The target is the low molecular weight protein-tyrosine-phosphatase YwlE from Peptoniphilus.

Target sequence: MKVLYICTGNTCRSPMAKLLAEVEADKKGIALSARSRGMAAHEGDALSMGALKVLAEEGIDGSFHRAKTVTDEDIEWADVIYAMTHTMAENLKRGWPQAADKIRPFAEIDIVDPFGGSLEIYRRAKDRIKETIEENMKGEAE

Starting binder: SSEETLRELRERYERLQRNYRNITGFLARFGPDDPEQARQARRLLEKNDRDMPEFAREFAEFRRRQ

The two are predicted to dock like this:
């Protein structure tokens, strides 16, 4: 299954979701191919320091991540597209109406953008992302 | 090597140009509908604009050595 995670800058929420999803899929024996992108990335940027640190607390090395802006090829590649907020999901559907049926908000309640926040805010975002991935994968495994 | 350096400079220039187009395009198309995303995109655009003068200085220095 090919999953695309999207946020704005691709340095916080969407790369955390991708990397956490890869770990969870491995644990569950689920076939997953994941990408993360931004709607308006500064391409080449590393993960924010907060994202890097909270992923390291999960045993995940995020140091190879480089921010990328979403392309038409990424949209076509995906089986499911998770936008990190409801408004992002609606914007993506407007930008790619042909893909609207595979574009979904990631969570019922939007996950707060941790950018510029404390490490604790990054941990809360990471925890919410991890829980959401586990919930989404229960549906996939069934 | 000079060839590797030129390739890296060219790739960096192309990335900065792509970022400018992508971010300004995003702001024009979606900015009015999502003020939070627009604020984030503007911060990233400001970062990209700061990187452009630095690149210009590096490229001029590289050319002087050729």
């Amino acid at each position: 299954m090919k999953v695309l995670y999207i946020c704005t800058g691709n340095t916080c929420r969407s790369p955390m979701a991708k990397l956490l999803a890869e770990v969870e899929a491995d644990k569950k024996g689920i076939a997953l191919s994941a990408r993360s992108r931004g709607m308006a990335a500064h391409e080449g940027d590393a993960l924010s320091m907060g994202a890097l640190k909270v992923l390291a607390e999960e045993g995940i090395d995020g140091s190879f991540h480089r921010a990328k802006t979403v392309t038409d090829e990424d949209i076509e590649w995906a089986d499911v597209i998770y936008a990190m907020t409801h408004t992002m999901a609606e914007n993506l559907k407007r930008g790619w109406p042909q893909a609207a049926d595979k574009i979904r908000p990631f969570a019922e309640i939007d996950i707060v953008d941790p950018f510029g926040g404390s490490l604790e805010i990054y941990r809360r975002a990471k925890d919410r992302i991890k829980e959401t991935i586990e919930e989404n994968m229960k549906g996939e495994a069934e | 090597s000079s060839e590797e350096t030129l390739r890296e400079l060219r790739e960096r220039y192309e990335r900065l140009q792509r970022n400018y187009r992508n971010i300004t395009g995003f702001l024009a198309r979606f900015g009015p509908d999502d003020p939070e995303q627009a604020r984030q995109a503007r911060r990233l655009l400001e970062k990209n604009d700061r990187d452009m003068p630095e690149f210009a200085r590096e490229f001029a220095e590289f050319r002087r050595r050729q």

All structures and binding outcomes here are computed predictions, with no experiment behind them.

Problem: In which direction does Gln40Tyr shift affinity relative to the reference, the best design so far?

Solution: Neither; predicted affinity holds, and the starting binder remains the reference. In the binder's second helix, Gln40 touches and hydrogen bonds to target Thr8. Tyrosine gives up the bond but lies against target Thr8, Gly9 and Phe115, apparently an even trade.

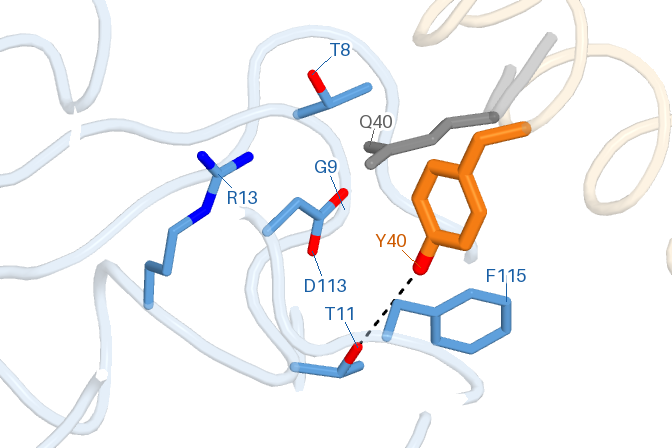
Gln40Tyr, with the old side chain gray, the new one orange, and target residues including Thr8, Gly9 and Phe115 blue. Dashes in these pictures mark polar contacts in a single prediction; a bond that most other predictions lack is treated as absent in the text.

Problem: The Gln37Gly variant binds better than the reference. Agree or disagree?

Solution: Agree, it is predicted to bind better and becomes the reference. Gln37, in the second helix, hydrogen bonds to target Thr8 and Asn91 and rests on Met88, whereas glycine only grazes Thr8. Binder Gln40 also loses its hydrogen bond. However, binder Phe26 now reaches target Thr8, and binder Glu36 forms a salt bridge with target Arg13. Removing the side chain may let the helices settle more favorably.

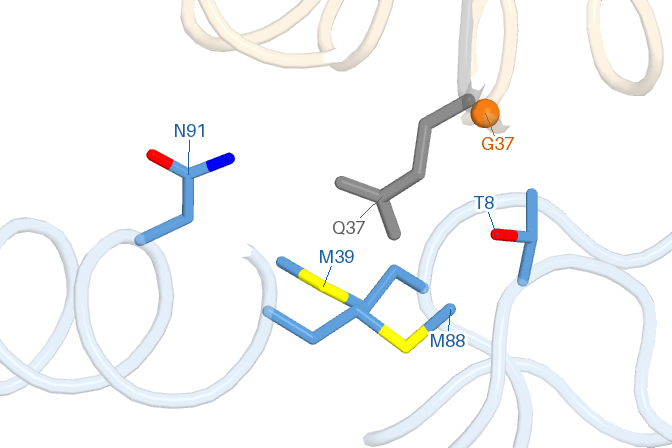
Gln37Gly beside target Thr8, Met88 and Asn91.

Problem: Does Glu36Arg bring about stronger binding?

Solution: No, predicted binding weakens sharply, and the variant has no reliable docked position. Glu36, in the second helix, pairs with target Arg13 but also sits near the negative Asp113. Reversing its charge probably turns the attraction to Arg13 into repulsion, outweighing any relief near Asp113.

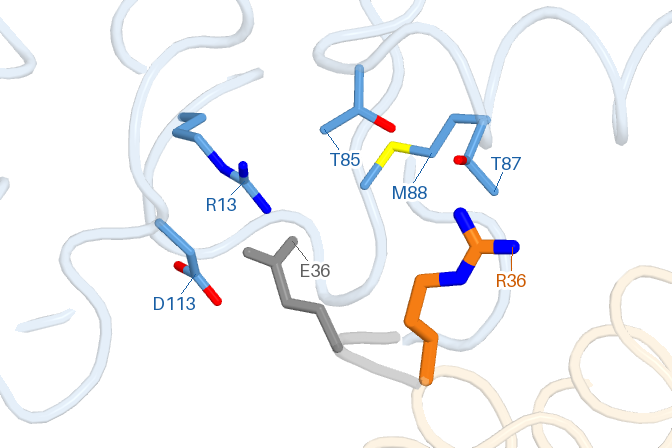
Glu36Arg laid onto the earlier design's pose, near target Arg13 and Asp113.

Problem: Does Gly37Thr compromise binding?

Solution: Yes, modelled binding suffers. Threonine presses on target Thr8, but the binder loses Phe26's contact with Thr8, Glu36's salt bridge and Arg29's backbone hydrogen bond with target Arg94. As with glutamine, a side chain here seems to get in the way.

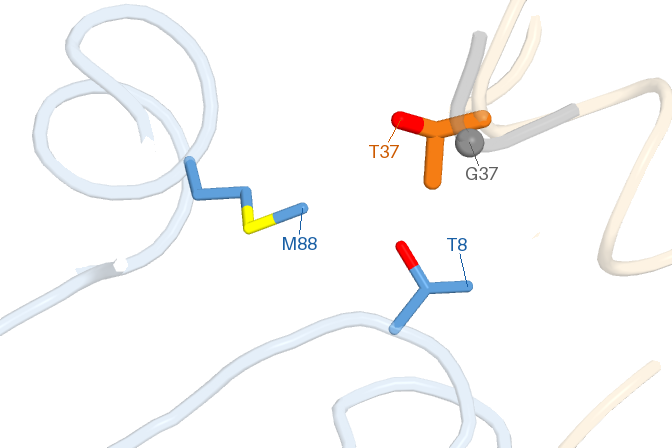
Gly37Thr beside target Thr8 and Met88.

Problem: Could you tell me whether Phe26Trp improves affinity?

Solution: No, predicted affinity drops. From the first helix, Phe26 touches target Thr8, Met39 and Ala40. Tryptophan keeps Met39 and Ala40 but misses Thr8, suggesting that the larger ring fits this largely nonpolar patch less neatly.

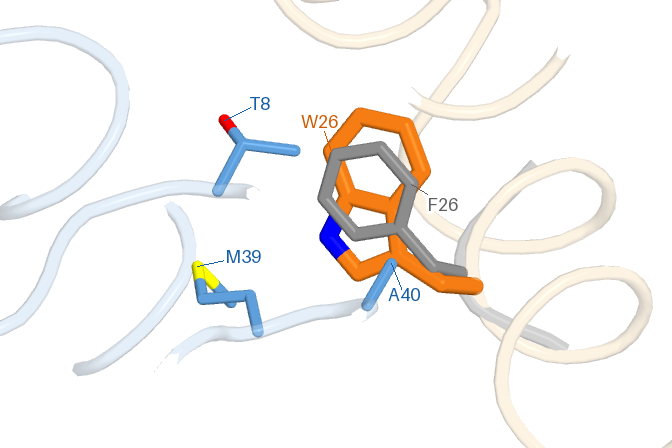
Phe26Trp with target Thr8, Met39 and Ala40.

Problem: After Asn19His, how well does the binder bind?

Solution: Probably far less well, and no convincing complex emerges. Asn19, in the first helix, sits against target His42 and hydrogen bonds to the backbone of Glu43. A bulkier ring may be unable to reproduce the small amide's bonding geometry.

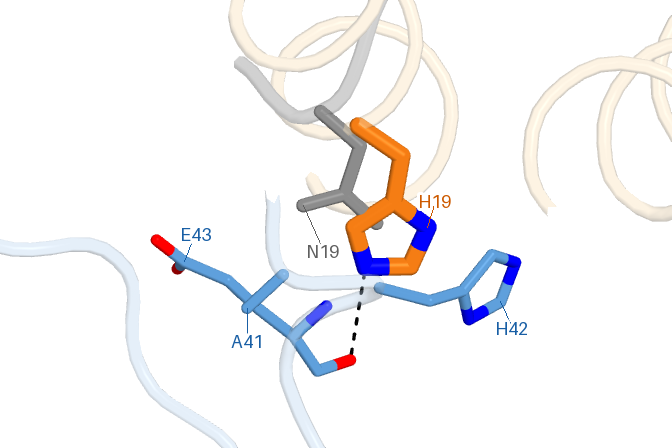
Asn19His near target Ala41, His42 and Glu43.

Problem: Which way does Ile23Met move affinity?

Solution: Downward; predicted affinity falls steeply. Ile23, in the first helix, rests on target Ala40. Methionine meets target His42 instead, and binder Phe26 loses Thr8. The compact, branched isoleucine seems to suit this loop better than a longer, flexible chain.

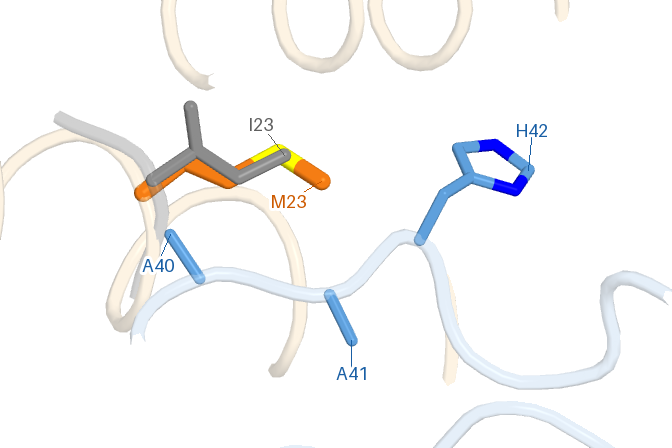
Ile23Met beside target Ala40, Ala41 and His42.

Problem: Ile23Phe makes a better binder than the reference. Agree or disagree?

Solution: Disagree; it is predicted to bind much worse. The ring spreads beyond target Ala40 to Ala41 and His42, but binder Asn19 and Leu44 lose His42, and Phe26 loses Thr8. Like methionine, it reaches farther than isoleucine and probably disturbs its neighbors' fit.

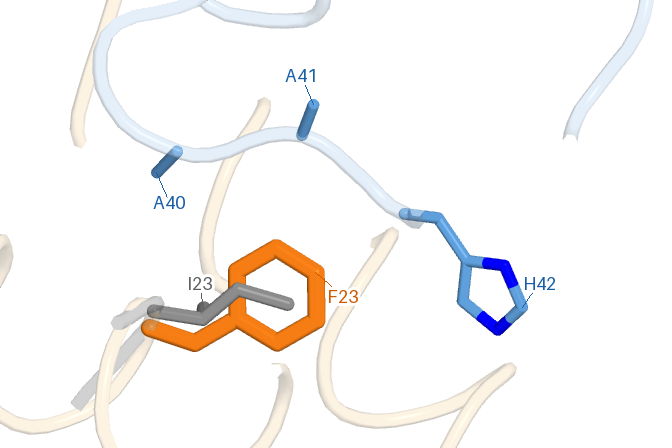
Ile23Phe beside target Ala40, Ala41 and His42.

Problem: Does Leu44Asn lead to stronger binding?

Solution: Yes, stronger binding is predicted, and this variant becomes the reference. Leu44, in the second helix, leans on target His42. Asparagine keeps that contact and adds a hydrogen bond to the backbone of target Ala40. Satisfying the loop's polar backbone apparently outweighs the loss of binder Phe26's contact with Thr8 and binder Asn48's hydrogen bond to His42.

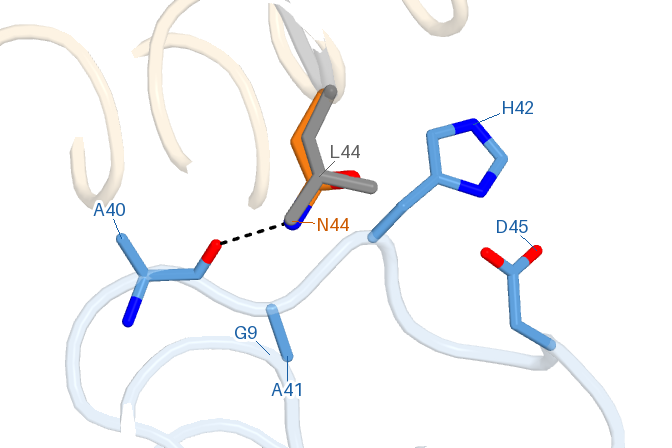
Leu44Asn near target Ala40, Ala41 and His42.

Problem: Does Pro53Ala compromise binding?

Solution: It doesn't; predicted binding strengthens, and the replacement joins Gly37 and Asn44 in the reference. Neither residue touches the target consistently, so contacts don't explain the gain. Proline lacks the backbone NH a helix uses for hydrogen bonding, so alanine may steady the second helix.

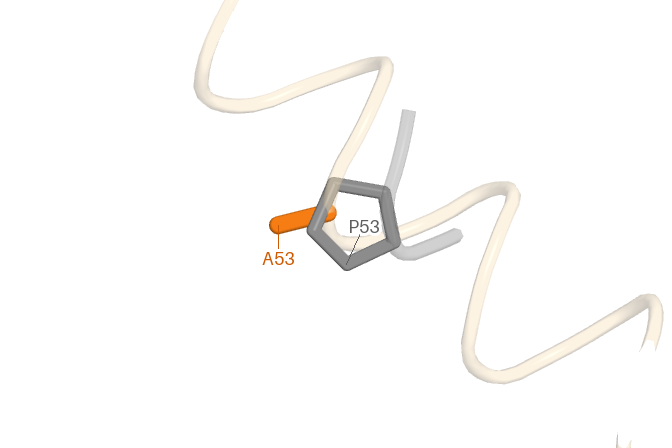
Pro53Ala, with no target residue close enough to be drawn.

Problem: Would you say that Arg29Met improves affinity?

Solution: No, predicted affinity is steady, so the reference stands. Arg29, in the first helix, hydrogen bonds to the backbone of target Arg94. The methionine variant still has a backbone hydrogen bond with that residue, so the positive charge appears dispensable.

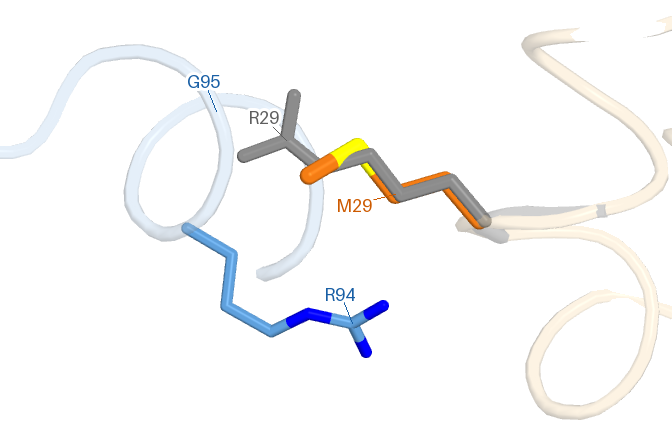
Arg29Met beside target Arg94 and Gly95.

Problem: How well does the binder bind after Arg18Gln?

Solution: Probably less well than before. Arg18, in the first helix, forms a salt bridge with target Glu43. Neutral glutamine makes no lasting contact, and binder Asn19 slips off target His42. The charge pair likely helps secure the helix against this loop.

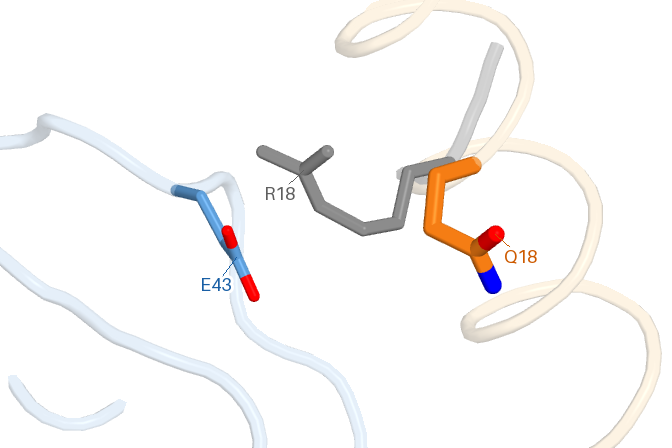
Arg18Gln near target Glu43.

Problem: In which direction does Arg29His shift affinity?

Solution: Neither; affinity is likely unchanged, and the reference keeps arginine. As with methionine, a backbone hydrogen bond with target Arg94 persists. Side chain identity seems to matter little here.

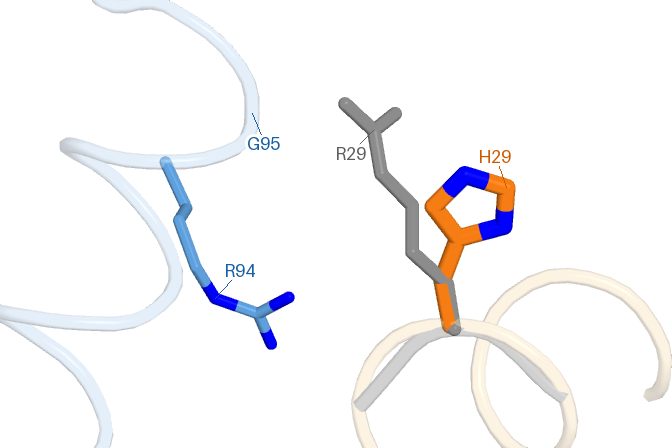
Arg29His beside target Arg94 and Gly95.

Problem: With Asn44 and Ala53 now in the binder, Gly37Thr beats the reference. Agree or disagree?

Solution: Disagree; it is again predicted to bind worse. Threonine contacts target Thr8 more fully than glycine, and binder Gln40 regains its hydrogen bond to Thr8. Those gains don't explain the decline, though crowding or threonine's poor helix preference might.

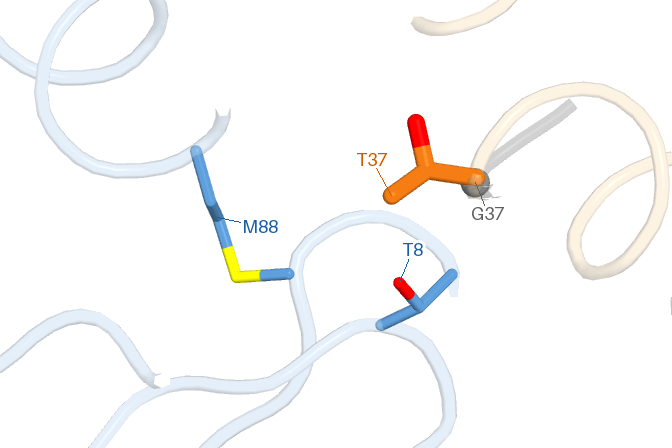
Gly37Thr in the updated binder, beside target Thr8 and Met88.

Problem: Does Arg15Tyr produce stronger binding?

Solution: No, modelled binding weakens. Arg15, in the first helix, lies against target Glu43. Tyrosine does too, and adds a hydrogen bond to its backbone, so the contacts alone don't account for the result. Losing a positive charge beside the glutamate is a plausible cost.

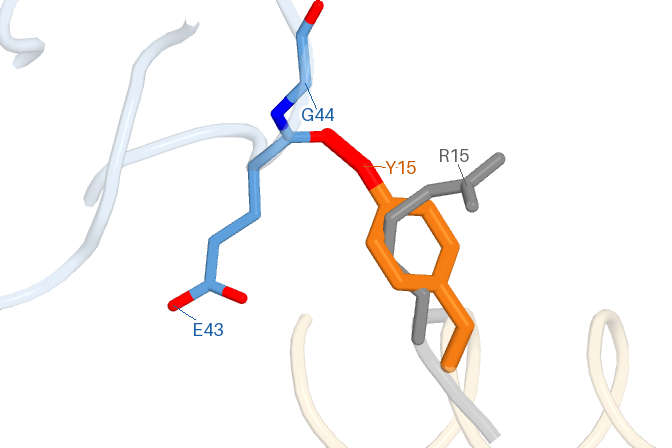
Arg15Tyr near target Glu43 and Gly44.

Problem: Is binding compromised by Asp33Gln?

Solution: No, predicted binding is intact, and the reference stays. Asp33, at the end of the first helix, forms a salt bridge with target Arg94, while glutamine merely brushes Arg94 and Thr87. This bridge seems to contribute little, perhaps because water competes for both charges.

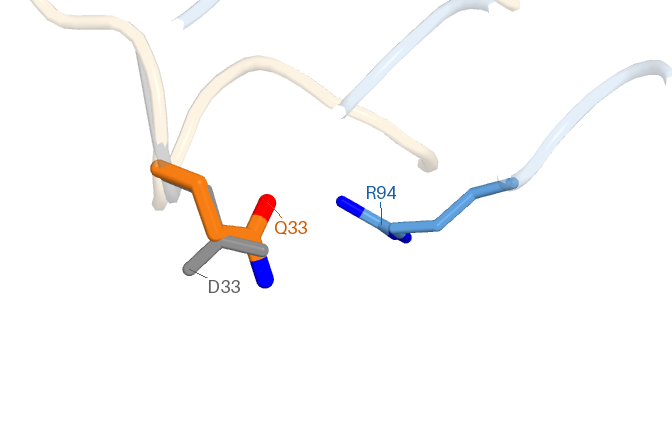
Asp33Gln near target Arg94.

Problem: Can you tell me whether Asn44Leu improves affinity?

Solution: No, predicted affinity drops sharply. Leucine's side chain cannot hydrogen bond to the backbone of target Ala40, and it only skims that loop and target Gly9. Binder Asn48 recovers its bond to target His42, but Asn19 loses its packing against Glu43. The reversal supports the inference that this spot needs a polar partner.

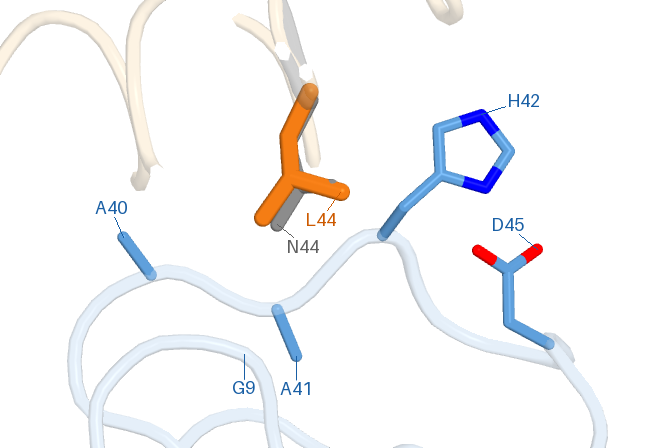
Asn44Leu near target Gly9, Ala40, Ala41, His42 and Asp45.

Problem: After Gln40Glu, how well does the binder bind?

Solution: Probably about as well as before, so the reference is retained. Glutamate keeps glutamine's contact with target Thr8 and adds a hydrogen bond to the backbone of Gly9, but brings a negative charge close to target Asp113. The effects may cancel.

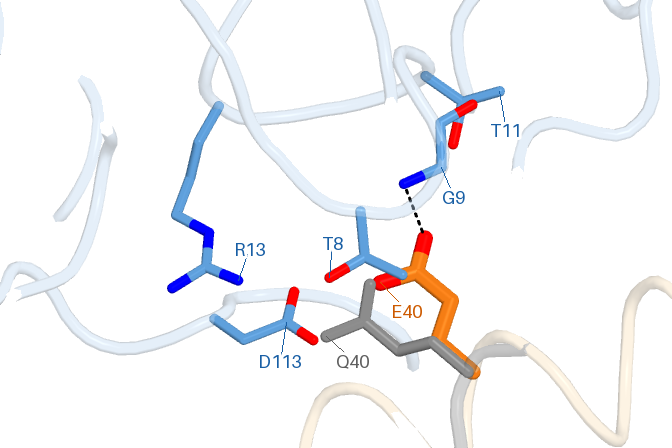
Gln40Glu near target Thr8, Gly9, Arg13 and Asp113.

The best design overall is Gln37Gly/Leu44Asn/Pro53Ala, which has a confidently modelled interface and is predicted to bind far better than the starting binder.

Final binder: SSEETLRELRERYERLQRNYRNITGFLARFGPDDPEGARQARRNLEKNDRDMAEFAREFAEFRRRQ

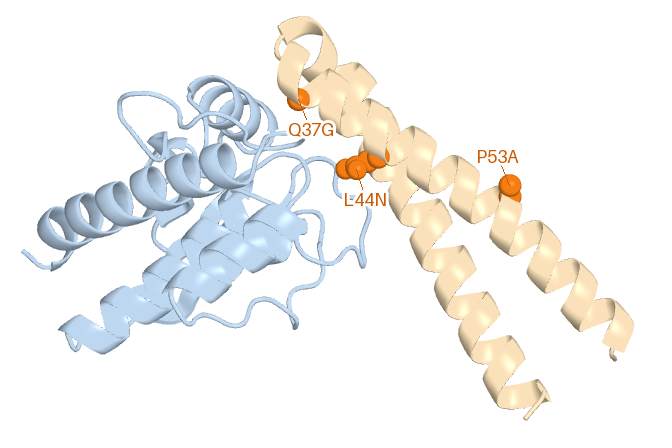
The final complex, with the target pale blue, the binder pale orange, and side chains that differ from the start as orange spheres.

The predictions favor a binder that closely follows the target loop from Met39 to Glu43. On the binder, that means small amides at 19 and 44 to hydrogen bond with the loop's backbone, isoleucine at 23 against target Ala40, and phenylalanine at 26 against Met39 and Ala40. Arginines at 15 and 18 suit target Glu43. Binder Phe30, Lys47 and Asp51 also contact the target, but their importance is untested.

Away from that loop, the predictions favor glycine at binder position 37, alanine over proline at 53, and keeping Glu36, although its salt bridge is absent from the final model. Positions 29, 33 and 40 accept the replacements tried. The changes to avoid are longer or bulkier side chains at 19, 23 and 26, lost positive charge at 15 or 18, arginine at 36, glutamine or threonine at 37, and leucine at 44.